User: The target is an archaeal VapC9 PIN-like domain-containing protein, and the binder is a nanobody.

Target sequence: MNVVLDANALMMPFEYRLNLDLEIKRVLGNVNILVPSCILGELERLSRKRWEAKAALQLAKKYEMIEVEKLGDNGVLEAAKKLNAYVVTNDRAFARILKKEGIKVISMKQNHLVIEND

Starting nanobody: EVQLVESGGGLVQPGGSLRLSCAASGRTSSITAVGWFRQAPGKGRELVASIAANSTATYYPDSVEGRFTISRDNAKRMVYLQMNSLRAEDTAVYYCAAKVSRSSGDLADYWGQGTQVTVSS

This is the structural model for those sequences.
Amino acid sequence: MNVVLDANALMMPFEYRLNLDLEIKRVLGNVNILVPSCILGELERLSRKRWEAKAALQLAKKYEMIEVEKLGDNGVLEAAKKLNAYVVTNDRAFARILKKEGIKVISMKQNHLVIEND
Amino acid sequence: EVQLVESGGGLVQPGGSLRLSCAASGRTSSITAVGWFRQAPGKGRELVASIAANSTATYYPDSVEGRFTISRDNAKRMVYLQMNSLRAEDTAVYYCAAKVSRSSGDLADYWGQGTQVTVSS
């Protein structure tokens, strides 16, 4: 079972009182956590203004990377399809797109991760 | 609402070590991350270490990686910066800084007063 992180998910440990690894394990058990290659570029751009993005970029390097051809949200979607993976995101618009594509979504509510239905 | 007080700065020879401390008070339960920044004369503030409040996730830039270690003691409301193998270029005022709940995205929400670290032969 695989989980794909977007940029916002990688920033959660520094923006919220949340332990990302423990929360993923709590909701899904033991899984492979992967970061799409496009997310490194996004974090680099965000890091020019936000120190949590600098930290998230370094955190991202500790997970396995999956190479994708597409950028941004489309790159995350590409990765999720290739891996038949859950996606962790707090972006409501992107979560809606993922659900329409049949991708299972994990989001944060009150400093905890939850599996979204529908 | 959050107060940060640094201590532990001083004069040290190249190759030496110092441990900086940051004592937090006030609404510390709102802190999501703590960072150490430094500012050398005539330069901007540079992030040199950060740690998430609820995990072991840390960050170090290349300039200090392997020499500096950030840690925290939540029970004592303390964050530490262990600085080893100090060099002249590490000379700066060091600031403890805290971020609380997701904000509008600047460097940090709260800052300490700073502590001077001087590395000279």

How does this design sit?

Model: With each chain numbered sequentially, the binder's CDR1 lies along target F14 to R17, while CDR2 reaches target P13, F14, R17, N19 and the helix bearing Q58. Binder A33, F37, L47, S50 and K99 surround target W51. All structures and outcomes here come from computation, not from measurement.

User: What does N to V at position 54 do?

Model: Predicted affinity rises sharply. In CDR2, N54 hydrogen-bonds to target R17 and, through its backbone, N19. Valine gives up those bonds and rests against target R17 and L18, suggesting that this loop suits a nonpolar neighbour. Although binder A52 and R102 lose contacts, this mutant becomes the parent.

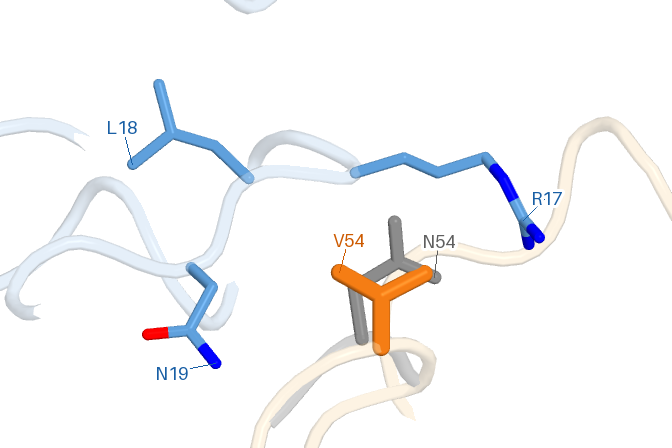
N to V at position 54 beside target R17, L18 and N19, with the old side chain gray, the new orange and the target blue. Only one of the repeated predictions is pictured each time, with dashes for its possible hydrogen bonds; the description keeps to bonds found in a majority of the models.

User: And I to W at position 31?

Model: It underperforms the parent in silico. Either CDR1 residue bonds to target R17 through its backbone, so the large ring adds no contact, while binder A33 loses touch with target F14. I31 stays.

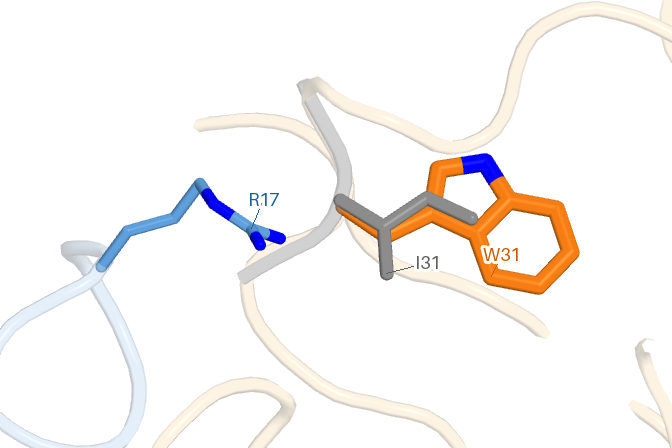
I to W at position 31, near target R17.

User: What about S to H at position 55?

Model: Predicted affinity is essentially unchanged. In CDR2, serine touches target N19, and histidine also reaches P13, L20 and L59. The wider contact brings no evident benefit, so S55 stays.

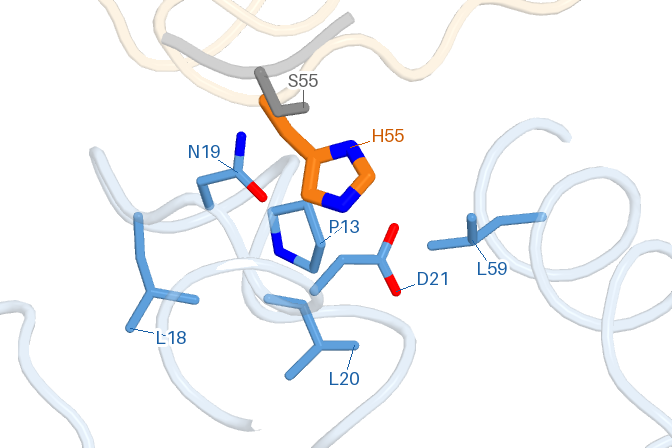
S to H at position 55, among target P13, N19, L20 and L59.

User: How does A to I at position 53 fare?

Model: This mutant is a far better predicted binder and becomes the parent. Both side chains only graze target R17, but binder L47, A52 and L107 gain contacts with target K54, P13 and E15, respectively. The branched isoleucine may act indirectly by settling CDR2.

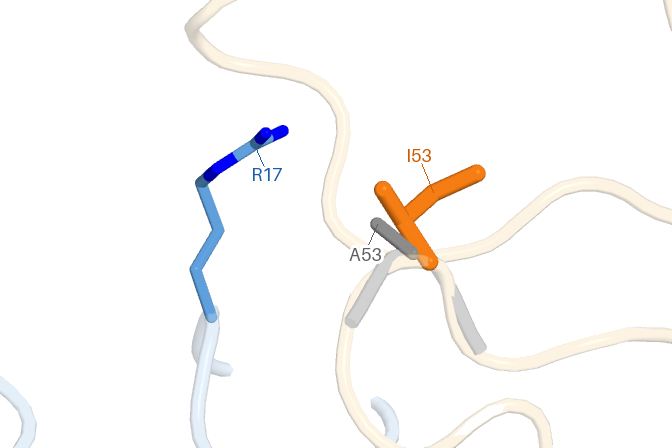
A to I at position 53, near target R17.

User: What happens with V to M at position 34?

Model: Predicted affinity falls steeply, so V34 stays. This CDR1 position hardly reaches target W51 with either residue, yet binder A33, L47 and L107 lose contacts with target F14, K54 and E15. The longer side chain may disturb the nanobody's own packing.

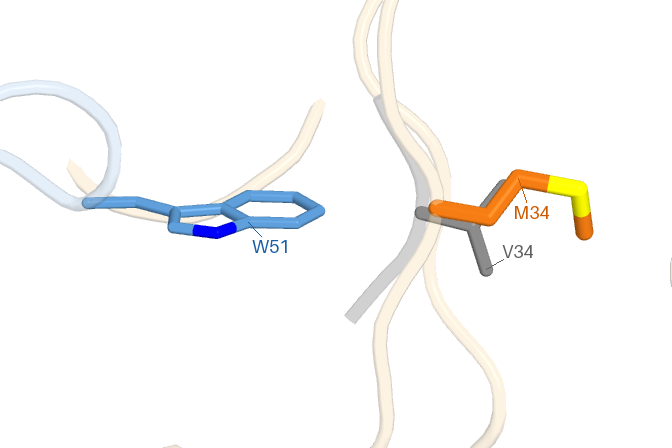
V to M at position 34, near target W51.

User: Suppose V to F at position 34 comes with I to D at position 53?

Model: The pair greatly underperforms in silico and is dropped. Position 34 still only skims target W51, while D53 turns a marginal contact with target R17 into a salt bridge. However, binder S29 loses its backbone bond to that arginine, and binder A33 and L47 lose contacts too. Neither change can be blamed alone.

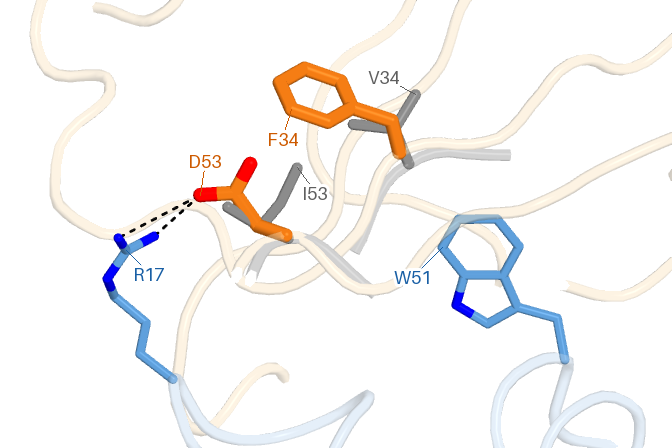
V to F at position 34 and I to D at position 53, with target R17 and W51.

User: And Y to N at position 59?

Model: Predicted affinity is much lower. The CDR2 tyrosine lies against target K54, A55 and Q58. Asparagine keeps Q58 and bonds to the backbone of target L59, but leaves K54 and A55, while binder L47 and S50 lose target W51. The broad ring may help seat the binder on this helix.

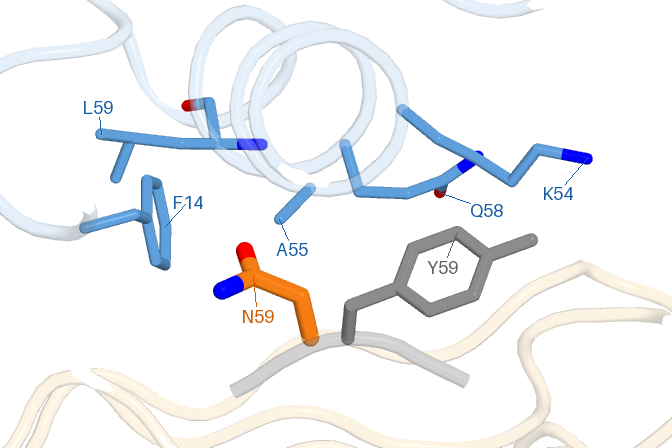
Y to N at position 59, with target K54, A55, Q58 and L59.

User: What about Y to H at position 59?

Model: This too is a far poorer predicted binder. Histidine keeps tyrosine's neighbours and adds a hydrogen bond to target Q58, so the contacts don't explain the loss. Both replacements are smaller and more polar, which may be what matters. Y59 stays.

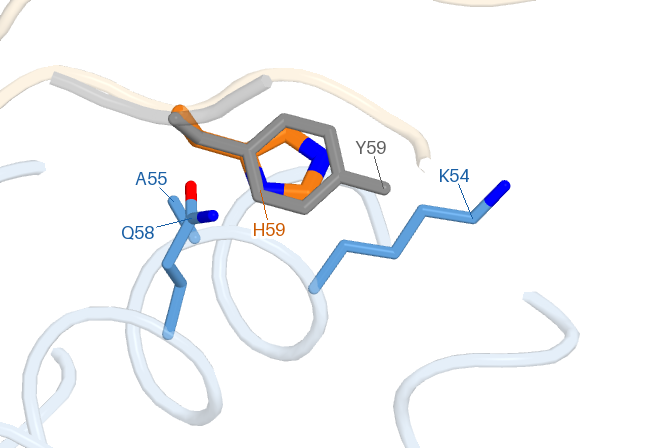
Y to H at position 59, beside target K54, A55 and Q58.

User: How does A to R at position 52 do?

Model: It underperforms severely in silico and is discarded. In CDR2, A52 nestles against target P13 and F14. The mutant cannot be placed reliably, so its contacts are unknown, but a long, charged side chain probably fits poorly on this nonpolar patch.

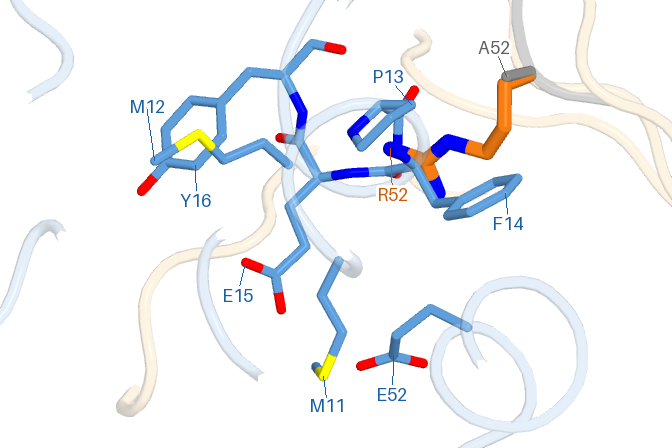
A to R at position 52, laid onto the parent's pose near target P13, F14 and E15.

User: What of T to L at position 32 with A to G at position 33?

Model: Predicted affinity falls a long way, and the parent stands. In CDR1, T32 bonds to the backbone of target F14 and touches E15 and Y16, while binder A33 meets F14. The mutant's placement is uncertain. Leucine lacks threonine's hydroxyl and glycine can loosen a loop, so either could contribute.

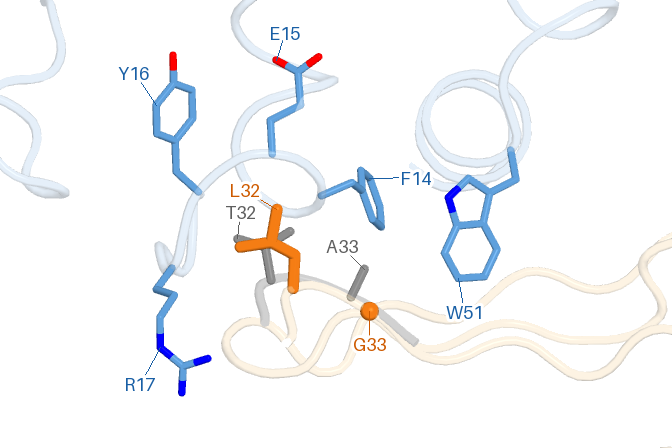
T to L at position 32 and A to G at position 33, near target F14, E15 and Y16.

User: And A to F at both positions 33 and 57?

Model: This mutant outperforms the parent in silico and replaces it. Each alanine touches only target F14. Both rings keep that contact, with F33 in CDR1 adding target W51, E52 and A55, and F57 in CDR2 adding target Q58, L59 and K62. They plausibly fill spare room, though their contributions cannot be separated. Binder T28 also gains a backbone bond to target R17, and binder A97 meets target W51.

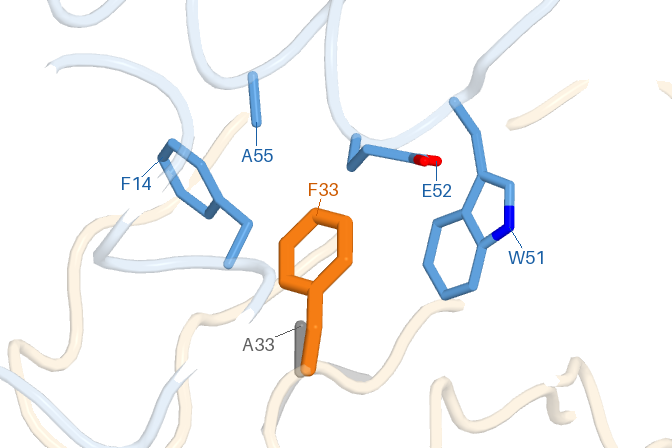
A to F at position 33, among target F14, W51, E52 and A55.

User: What does A to L at position 52 do?

Model: Predicted affinity is lower. Alanine now touches only target F14, and leucine adds P13, but binder F57 loses F14 and binder T28 loses its bond to target R17. Taken with the arginine mutant, this suggests limited space. A52 stays.

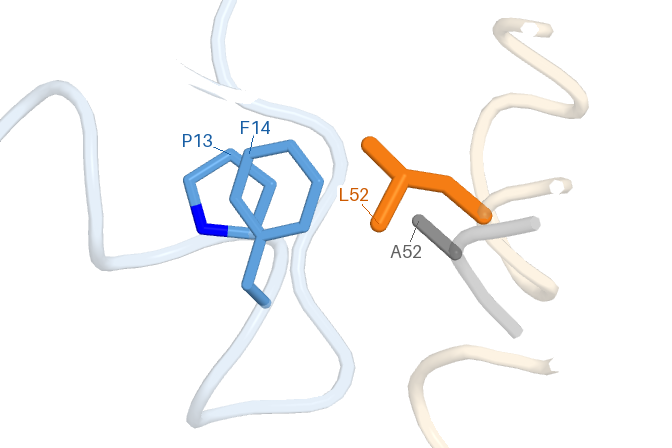
A to L at position 52, beside target P13 and F14.

User: How does I to W at position 31 fare on this parent?

Model: It is a much poorer predicted binder and is not kept. Its backbone bond to target R17 persists, but binder T28, A97 and L107 lose contacts while R102 and A108 gain some. The bulky ring may shift how the loops sit.

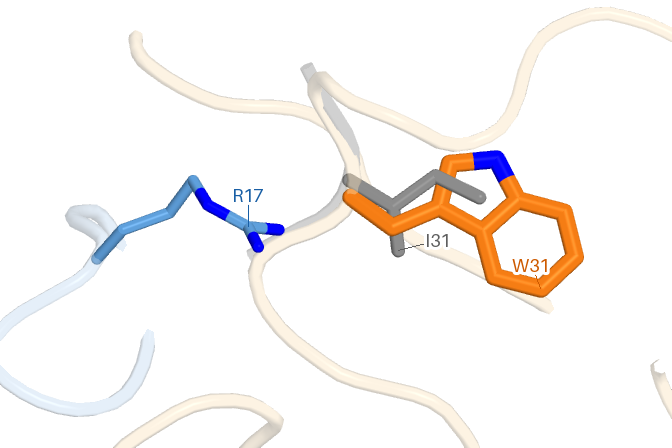
I to W at position 31, with target R17.

User: And A to P at position 97?

Model: Predicted affinity stays about level. At the base of CDR3, either small residue touches target W51, and the other contacts hold. The parent keeps A97.

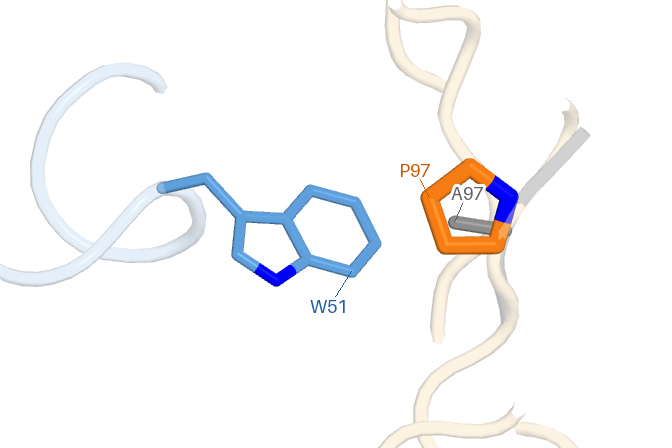
A to P at position 97, beside target W51.

User: What about A to L at position 97?

Model: The mutant underperforms in silico and is dropped. Leucine still meets target W51, but binder T28, F33 and L47 lose target R17, E52 and K54, respectively. Since proline is tolerated, leucine's greater size is a likely cause.

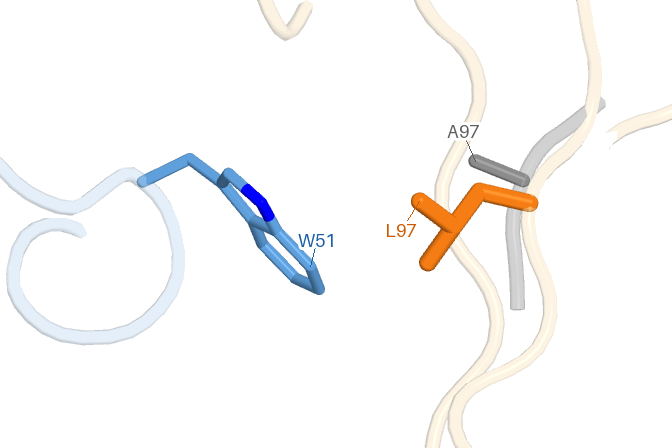
A to L at position 97, beside target W51.

User: And G to L at position 35?

Model: Predicted affinity falls sharply, so G35 stays. This CDR1 glycine just brushes target W51, and no trustworthy arrangement emerges for the mutant. A side chain here may crowd that tryptophan's space.

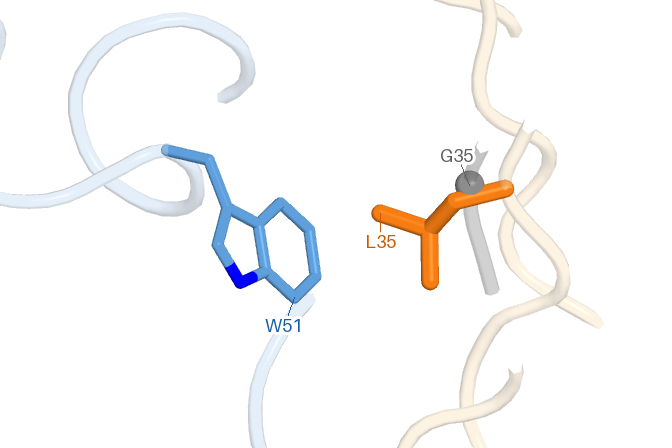
G to L at position 35, near target W51.

User: Which design comes out best?

Model: The one combining N to V at position 54, A to I at position 53, and A to F at positions 33 and 57. Its predicted affinity is far higher than the starting design's.

Final nanobody: EVQLVESGGGLVQPGGSLRLSCAASGRTSSITFVGWFRQAPGKGRELVASIAIVSTFTYYPDSVEGRFTISRDNAKRMVYLQMNSLRAEDTAVYYCAAKVSRSSGDLADYWGQGTQVTVSS

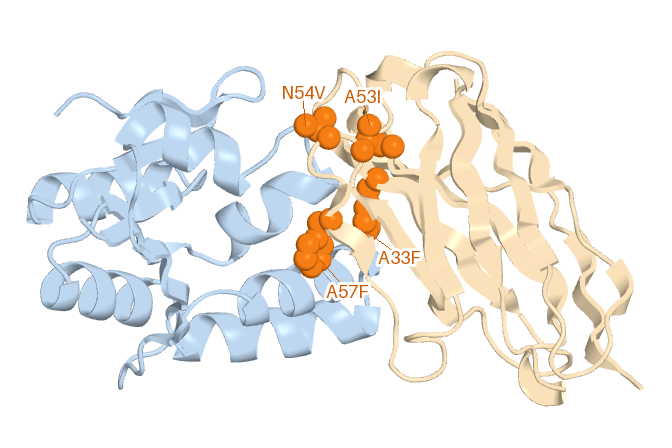
The final complex, with the target pale blue, the binder pale orange and the changed side chains as orange spheres.

User: What does this target want from a binder?

Model: The predictions favor nonpolar and aromatic cover around target F14, W51 and the adjoining helix, supplied by binder F33 and F57 together, Y59, and framework F37 and L47. They also favor branched nonpolar residues at binder positions 53 and 54, near target R17. Polar contacts complete the modelled interface: CDR1's backbone bonds to target R17, binder T32 to the backbone of target F14, and binder D109 to target W51, while binder K99 forms a salt bridge with target E52.

In the binder, the predictions favor keeping positions 35, 52 and 97 small, and avoiding tryptophan at 31, larger residues at 34, smaller polar residues at 59, and the pairing of L32 with G33. A new hydrogen bond or salt bridge does not by itself mean higher predicted affinity.